# Side-chain swaps in a minibinder for an ArsR family regulator

A binder for this site on a bacterial ArsR family transcriptional regulator faces a mixed chemical problem. The target's helices and loops place leucine, cysteine and aromatic side chains beside acidic and amide groups, so a partner must cover nonpolar surface without stranding polar atoms away from water.

Target sequence: MELDKLYKCLCDLQRLRILNLLKHGPLCVCHLQEILDETQVKTSKQLQYMKKLGFVSASREGIWMVYSLPAPSHPLLLANLSCLLDNTEEYPCFAEDLKKRSAILQRFADNRAECPQVVYQSSG

Starting minibinder, 68 residues: DEEEKEMLYLLLRMVIRFLERHSPEAAEELYEYLRKNGVDSVKSIFEALAFGADLVLRVFAEEARAAQ

Structure prediction before any mutation:
């Protein structure tokens, strides 16, 4: 088990925020950048690092680069994310991230032509 | 370092709270583990997190069986 790689990935607040957001469904790098309030370059570098470790997956849908949790994800990754999701209201940055996620997805629900099908369908 | 330990303690507290809500029996197993083994070093916190995560997976398996 590569336990130290898992927890070193989880020991970064930005990476926890990314994982929390992706647990709720796929997002484009531009959506992640907007929510995290970081440059797209910095956000992309974090996502590539996490992808190399196997903790996120990437796919292209038209002009969009879409990130998601891998299927299947490692059981220990899922276990830790479930614990994080069970506690997101005690940690305001995670709750704020989810509010921003909902607002972005609502905007695309009102204007479907500007949203990748994978991202829209996960929002339900 | 100290920031890494603080993040690991945060993760451990999240695991503890999950277990308390979903399986007090599993939470007690984790408490016994922590009492016996301690969490003073990064390595020991990692091991506690792994033990706790296995308990979380057991809770998921039990819930999946109950849903059948």
């Amino acid at each position: 088990m590569e336990l130290d790689k898992l927890y070193k990935c989880l020991c970064d607040l930005q990476r926890l925020r990314i994982l929390n957001l992706l647990k709720h469904g796929p997002l484009c790098v531009c959506h992640l950048q907007e929510i995290l309030d970081e440059t797209q370059v910095k956000t992309s570098k974090q996502l590539q690092y996490m992808k190399k470790l196997g903790f996120v997956s990437a796919s292209r849908e038209g002009i969009w680069m879409v990130y998601s949790l891998p299927a299947p994800s490692h059981p220990l990754l899922l276990a830790n994310l479930s614990c994080l999701l069970d506690n997101t209201e005690e940690y305001p940055c995670f709750a704020e991230d989810l509010k921003k996620r909902s607002a972005i997805l609502q905007r695309f629900a009102d204007n479907r032509a500007e949203c990748p099908q994978v991202v829209y369908q996960s929002s339900g | 370092d100290e920031e890494e330990k603080e993040m690991l303690y945060l993760l451990l507290r999240m695991v503890i709270r999950f277990l308390e809500r979903h399986s007090p029996e599993a939470a007690e197993e984790l408490y016994e583990y922590l009492r016996k083994n301690g969490v003073d070093s990064v390595k020991s916190i990692f091991e506690a997190l792994a033990f706790g995560a296995d308990l979380v997976l057991r809770v998921f398996a039990e819930e999946a069986r109950a849903a059948q």

The binder meets the target through its helices 1 and 3. Each mutant is made from, and compared with, the best design so far, called the parent sequence. All structures and binding effects are computational predictions, with no experimental measurement behind them.

## L57A

Binder L57, in helix 3, rests against target P75 and A79. Shortening it to alanine is expected to hurt, and the parent sequence stands. The mutant cannot be placed reliably on the target, but a methyl group plausibly falls short of the nonpolar patch that leucine reaches.

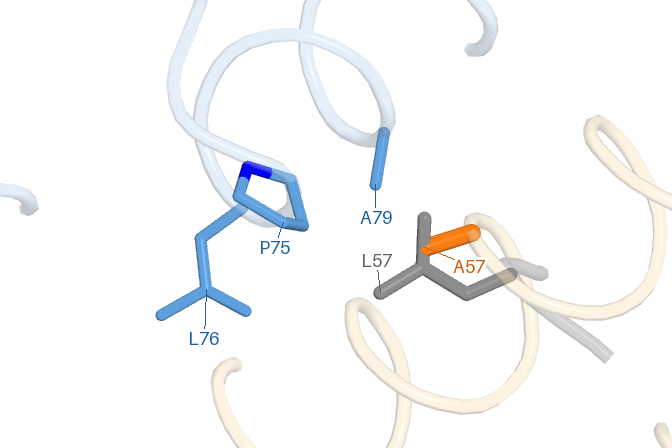
L57A beside target P75, L76 and A79, with the old side chain gray, the new one orange and target residues blue. Throughout, dashed lines are the polar contacts of just the one model drawn; the discussion ignores those that don't recur across predictions.

## A50Q

Glutamine replaces binder A50, a helix 3 residue touching target L3. The result is a predicted loss, so alanine stays. No dependable bound structure emerges; a longer, polar side chain may be hard to accommodate against the target leucine.

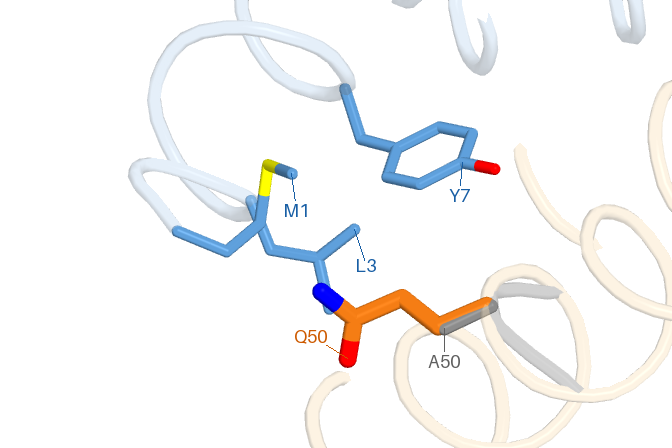
A50Q laid onto the parent's pose, with target M1, L3 and Y7.

## V15P+F46R

Binder V15, in helix 1, contacts target C83, while F46, in helix 3, lies against target D4 and Y7. With proline and arginine in their places, the mutant underperforms in silico and is set aside. Its placement is uncertain. Proline could distort the helix and arginine puts charge into a packing position, but their effects cannot be separated.

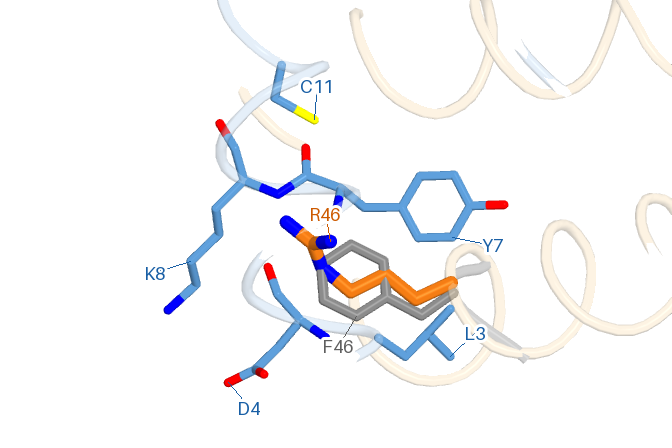
F46R laid onto the parent's pose, near target D4, Y7 and K8.

## L8E

This swap puts glutamate at binder L8, which touches target C11 from helix 1. A predicted loss follows, and leucine is retained. The complex is not modelled with confidence, though a carboxylate would probably pay for shedding water against cysteine.

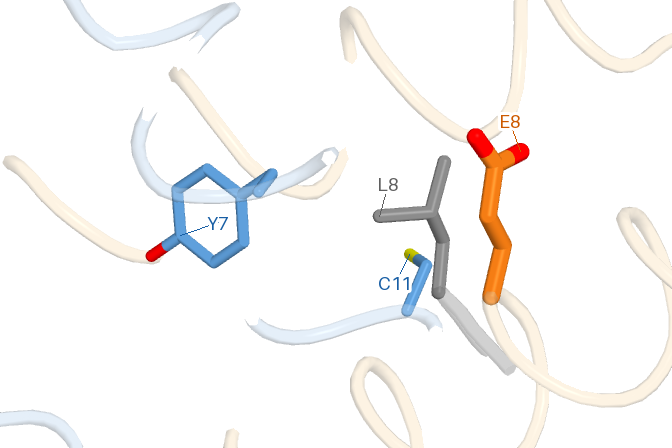
L8E with target Y7 and C11.

## F46M

Binder F46, whose ring meets target D4 and Y7, becomes methionine. The swap is expected to help and enters the parent sequence. M46 keeps the contact with Y7 but not, in this model, with D4. A flexible nonpolar chain may settle against the tyrosine more easily than a rigid ring does.

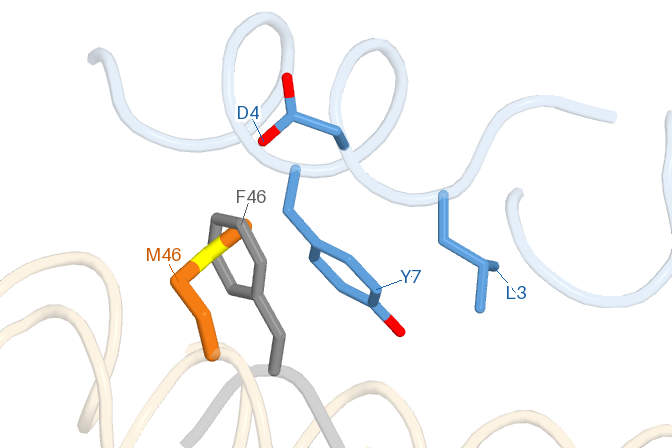
F46M with target L3, D4 and Y7.

## L8Y+F60W

Tyrosine replaces binder L8, next to target C11, and tryptophan replaces F60, a helix 3 residue now touching target P75. The predicted loss is large, and neither swap is kept. No reliable binding arrangement is found. Both side chains grow, so crowding at either position is a possible cause.

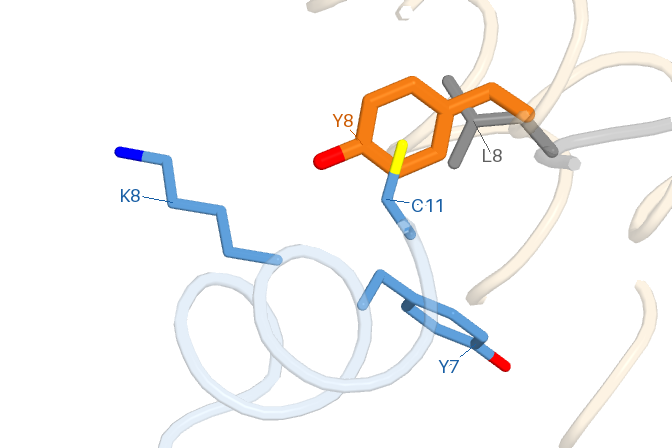
L8Y with target Y7, K8 and C11.

## L10A

Binder L10, in helix 1, lies against target N87, Y91 and F94. Trimming it to alanine gives a predicted gain, and the swap joins F46M in the parent sequence. A10 touches only Y91. Binder M7, L8 and M14 gain contacts with target Y91, Y7 and N87, respectively, while binder L11, R17 and F18 lose those with target L16, C83 and A79. Removing bulk may let helix 1 seat itself more favorably.

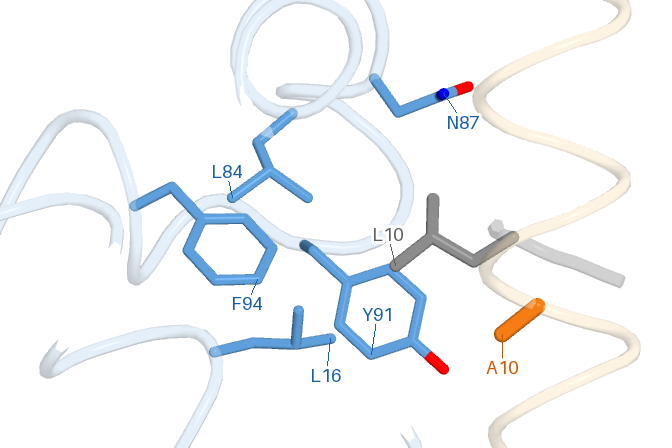
L10A with target N87, Y91 and F94.

## V56F

Phenylalanine takes the place of binder V56, which sits in helix 3 against target A79 and C83. The mutant underperforms sharply in silico, so valine remains. F56 keeps both partners and adds target S82, but binder E4 loses target C11, and binder M7 loses target L13 and Y91. The ring may act as a wedge, extending local contact at the expense of helix 1.

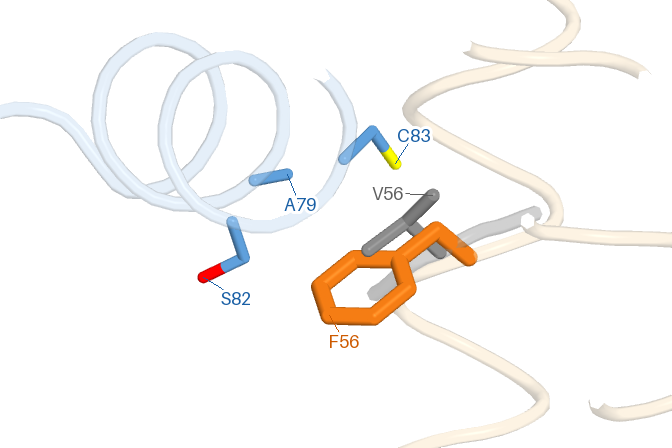
V56F with target A79, S82 and C83.

## L8N+F18K

In binder helix 1, L8 now touches target Y7 and C11, and F18 touches target C83. Changing them to asparagine and lysine is expected to hurt greatly, and the parent sequence is unchanged. N8 has no lasting contact, whereas K18 lies along target C83 and L84. Binder M7, L11 and F60 also part from target Y91, Y7 and S82, respectively. Polar groups probably suit these packing positions poorly, though either swap could dominate.

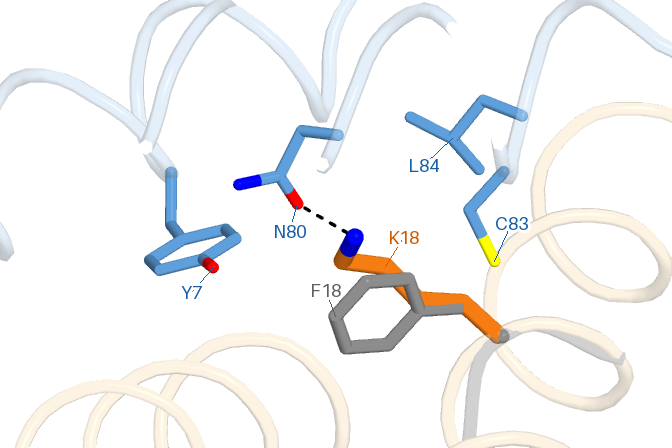
F18K, with the old binder laid onto the new pose, near target N80, C83 and L84.

## L11Q+M14I

Binder L11 contacts target Y7 and L10, and M14, one turn along helix 1, reaches target L84, N87, Y91 and F94. Swapping them for glutamine and isoleucine brings a large predicted loss, and both swaps are dropped. Without a trustworthy bound model, the cause is conjecture: glutamine may bury an unpaired amide, and branched isoleucine may lack methionine's reach.

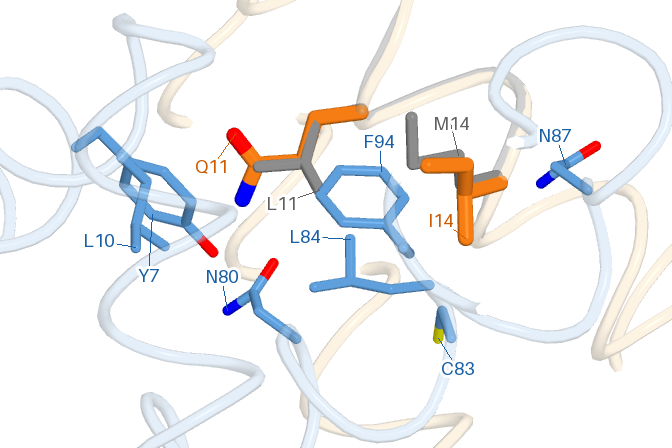
L11Q+M14I laid onto the parent's pose, with target Y7, L10, L84, N87 and F94.

## L8Y+V15L

Here tyrosine replaces binder L8, against target Y7 and C11, and leucine replaces binder V15, against target C83. This mutant falls far behind the parent sequence in silico and is discarded. Both new residues keep the old partners. Binder L11 trades target Y7 for L16, binder R21 gains target D86, and binder M7 loses target Y91. These modest rearrangements do not explain the size of the loss.

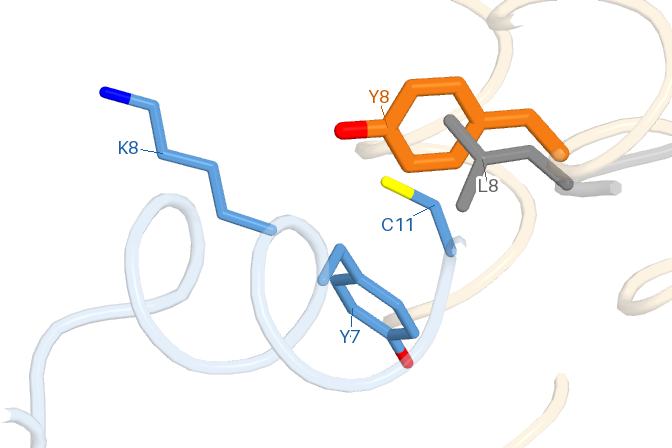
L8Y alongside target Y7, K8 and C11.

## V56A+L57Y

Binder V56, touching target A79 and C83, shrinks to alanine, while its neighbor L57, touching target P75 and A79, grows to tyrosine. The pair is expected to hurt substantially and is not carried forward. A56 retains only C83 and Y57 only A79. Binder L11 gains target L84, but binder M7 loses target L13 and Y91, and binder A10 also loses Y91. Redistributing bulk apparently spoils the fit of helix 3.

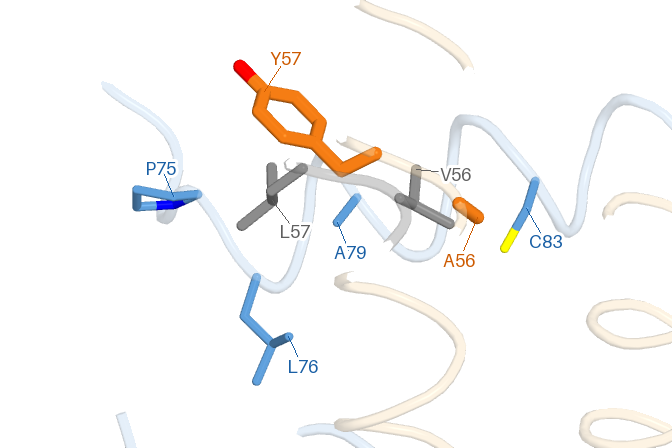
V56A+L57Y with target P75, L76, A79 and C83.

## M7F+M46K

Binder M7, in helix 1, contacts target C11, D12, L13 and Y91, and binder M46 contacts target Y7. Replacing them with phenylalanine and lysine produces a large predicted loss, so both methionines stay. F7 adds target L16, and K46 moves to target C11 as the binder shifts. Binder A53 and F60 gain target Y7 and A79, respectively, but binder L8 and L11 leave Y7, and binder E4 leaves C11. Either swap may be displacing helix 1 from a better position.

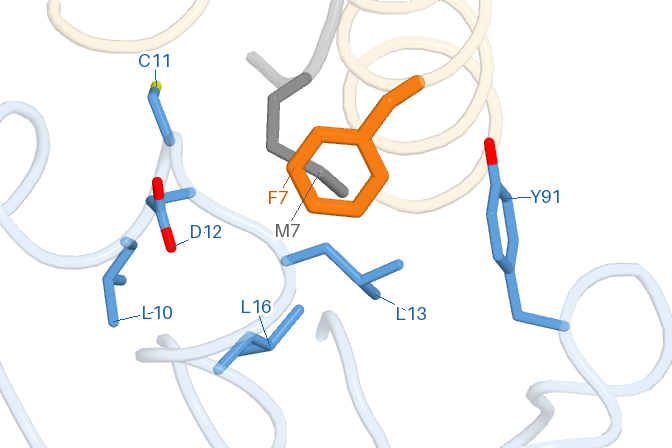
M7F with target C11, D12, L13, L16 and Y91.

## V15I+L57A

Isoleucine replaces binder V15, beside target C83, and alanine replaces binder L57, beside target P75 and A79. The mutant underperforms in silico, leaving the parent sequence in place. I15 still meets C83, but A57 only grazes A79. Binder L11 and R21 pick up target L16 and D86, respectively, while binder M7 loses target L13 and Y91. Since L57A alone is also a predicted loss, the missing leucine is the likelier cause.

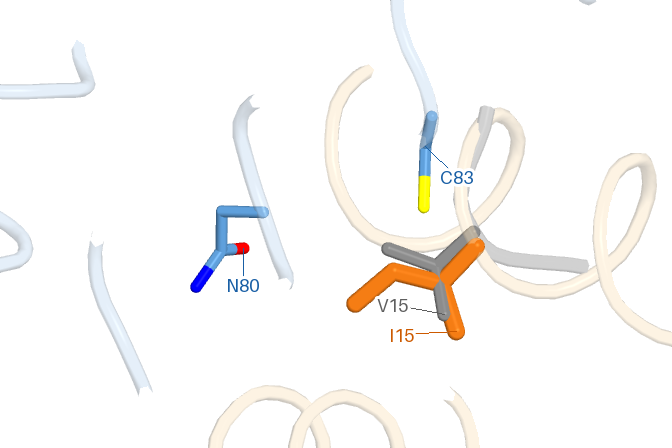
V15I with target N80 and C83.

## L49V+F60L

In helix 3, binder L49 lies against target Y7 and shares a backbone hydrogen bond with it, while binder F60 touches target S82. With valine and leucine at these positions, the mutant outperforms the parent sequence in silico and replaces it. V49 still contacts Y7, without the hydrogen bond, and L60 only brushes S82. Binder L11 gains target L16 and binder M46 gains target L3, while binder M7 loses target D12, L13 and Y91. Smaller side chains may let neighboring nonpolar contacts close up, although neither swap can be credited alone.

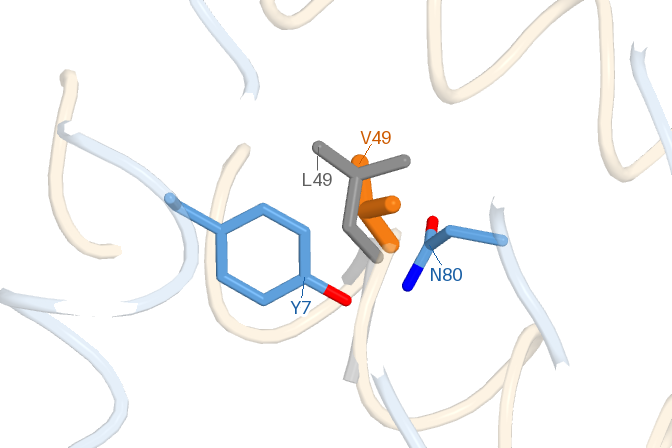
L49V with target Y7 and N80.

## L11V

Binder L11, now nestled among target Y7, L10 and L16, becomes valine. The predicted loss is large, and leucine is kept. The mutant has no convincing bound position. Valine is also nonpolar, so its shorter reach or its branching near the helix backbone is the probable difficulty.

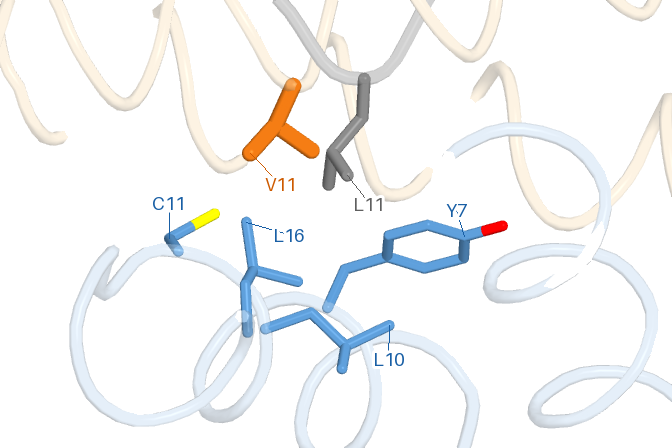
L11V with target Y7, L10, C11 and L16.

## F46M+L10A+L49V+F60L

The best design overall carries these four swaps and far outperforms the starting design in silico, with a confidently modelled interface.

Final sequence: DEEEKEMLYALLRMVIRFLERHSPEAAEELYEYLRKNGVDSVKSIMEAVAFGADLVLRVLAEEARAAQ

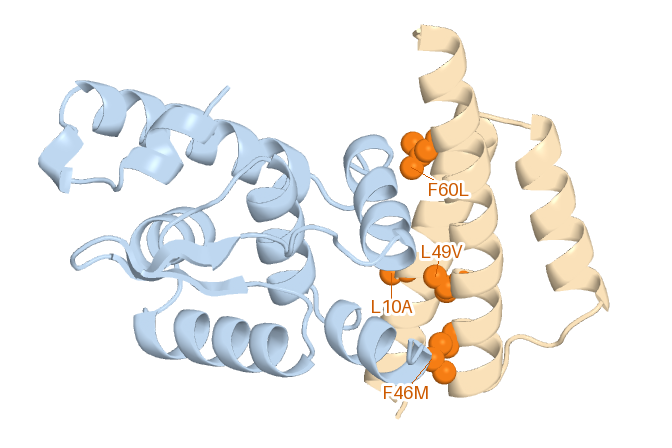
The final complex, with the target pale blue, the binder pale orange and the side chains changed from the start as orange spheres.

The predictions favor a nonpolar face on binder helix 1. L11, the clearest case, reaches target Y7, L10 and L16, and L8 covers target Y7 and C11. Flexible binder M14 extends to target L84, N87, Y91 and F94, and binder F18 covers target S82 and C83, although both are varied only in paired swaps. At the polar edge, binder R13 and R17 form salt bridges with target E90, while binder R21 and H22 engage target D86. These pairings are modelled but untested by swaps.

On helix 3, the predictions favor nonpolar side chains of small to moderate size. Binder V56 and L57 span target P75, A79 and C83, while binder M46, V49 and A50 gather around target Y7. Alanine is preferred to leucine at binder position 10, and leucine at 60 is favored in company with V49.

The changes to avoid are shortening binder L11 or L57, placing a ring at 56, and introducing charged or polar groups at packing positions such as 8 and 50. Paired swaps also counsel against tyrosine at 8, proline at 15 and positive charge at 46. For predicted binding at this site, the fit of each side chain appears to matter more than how much of the target it touches.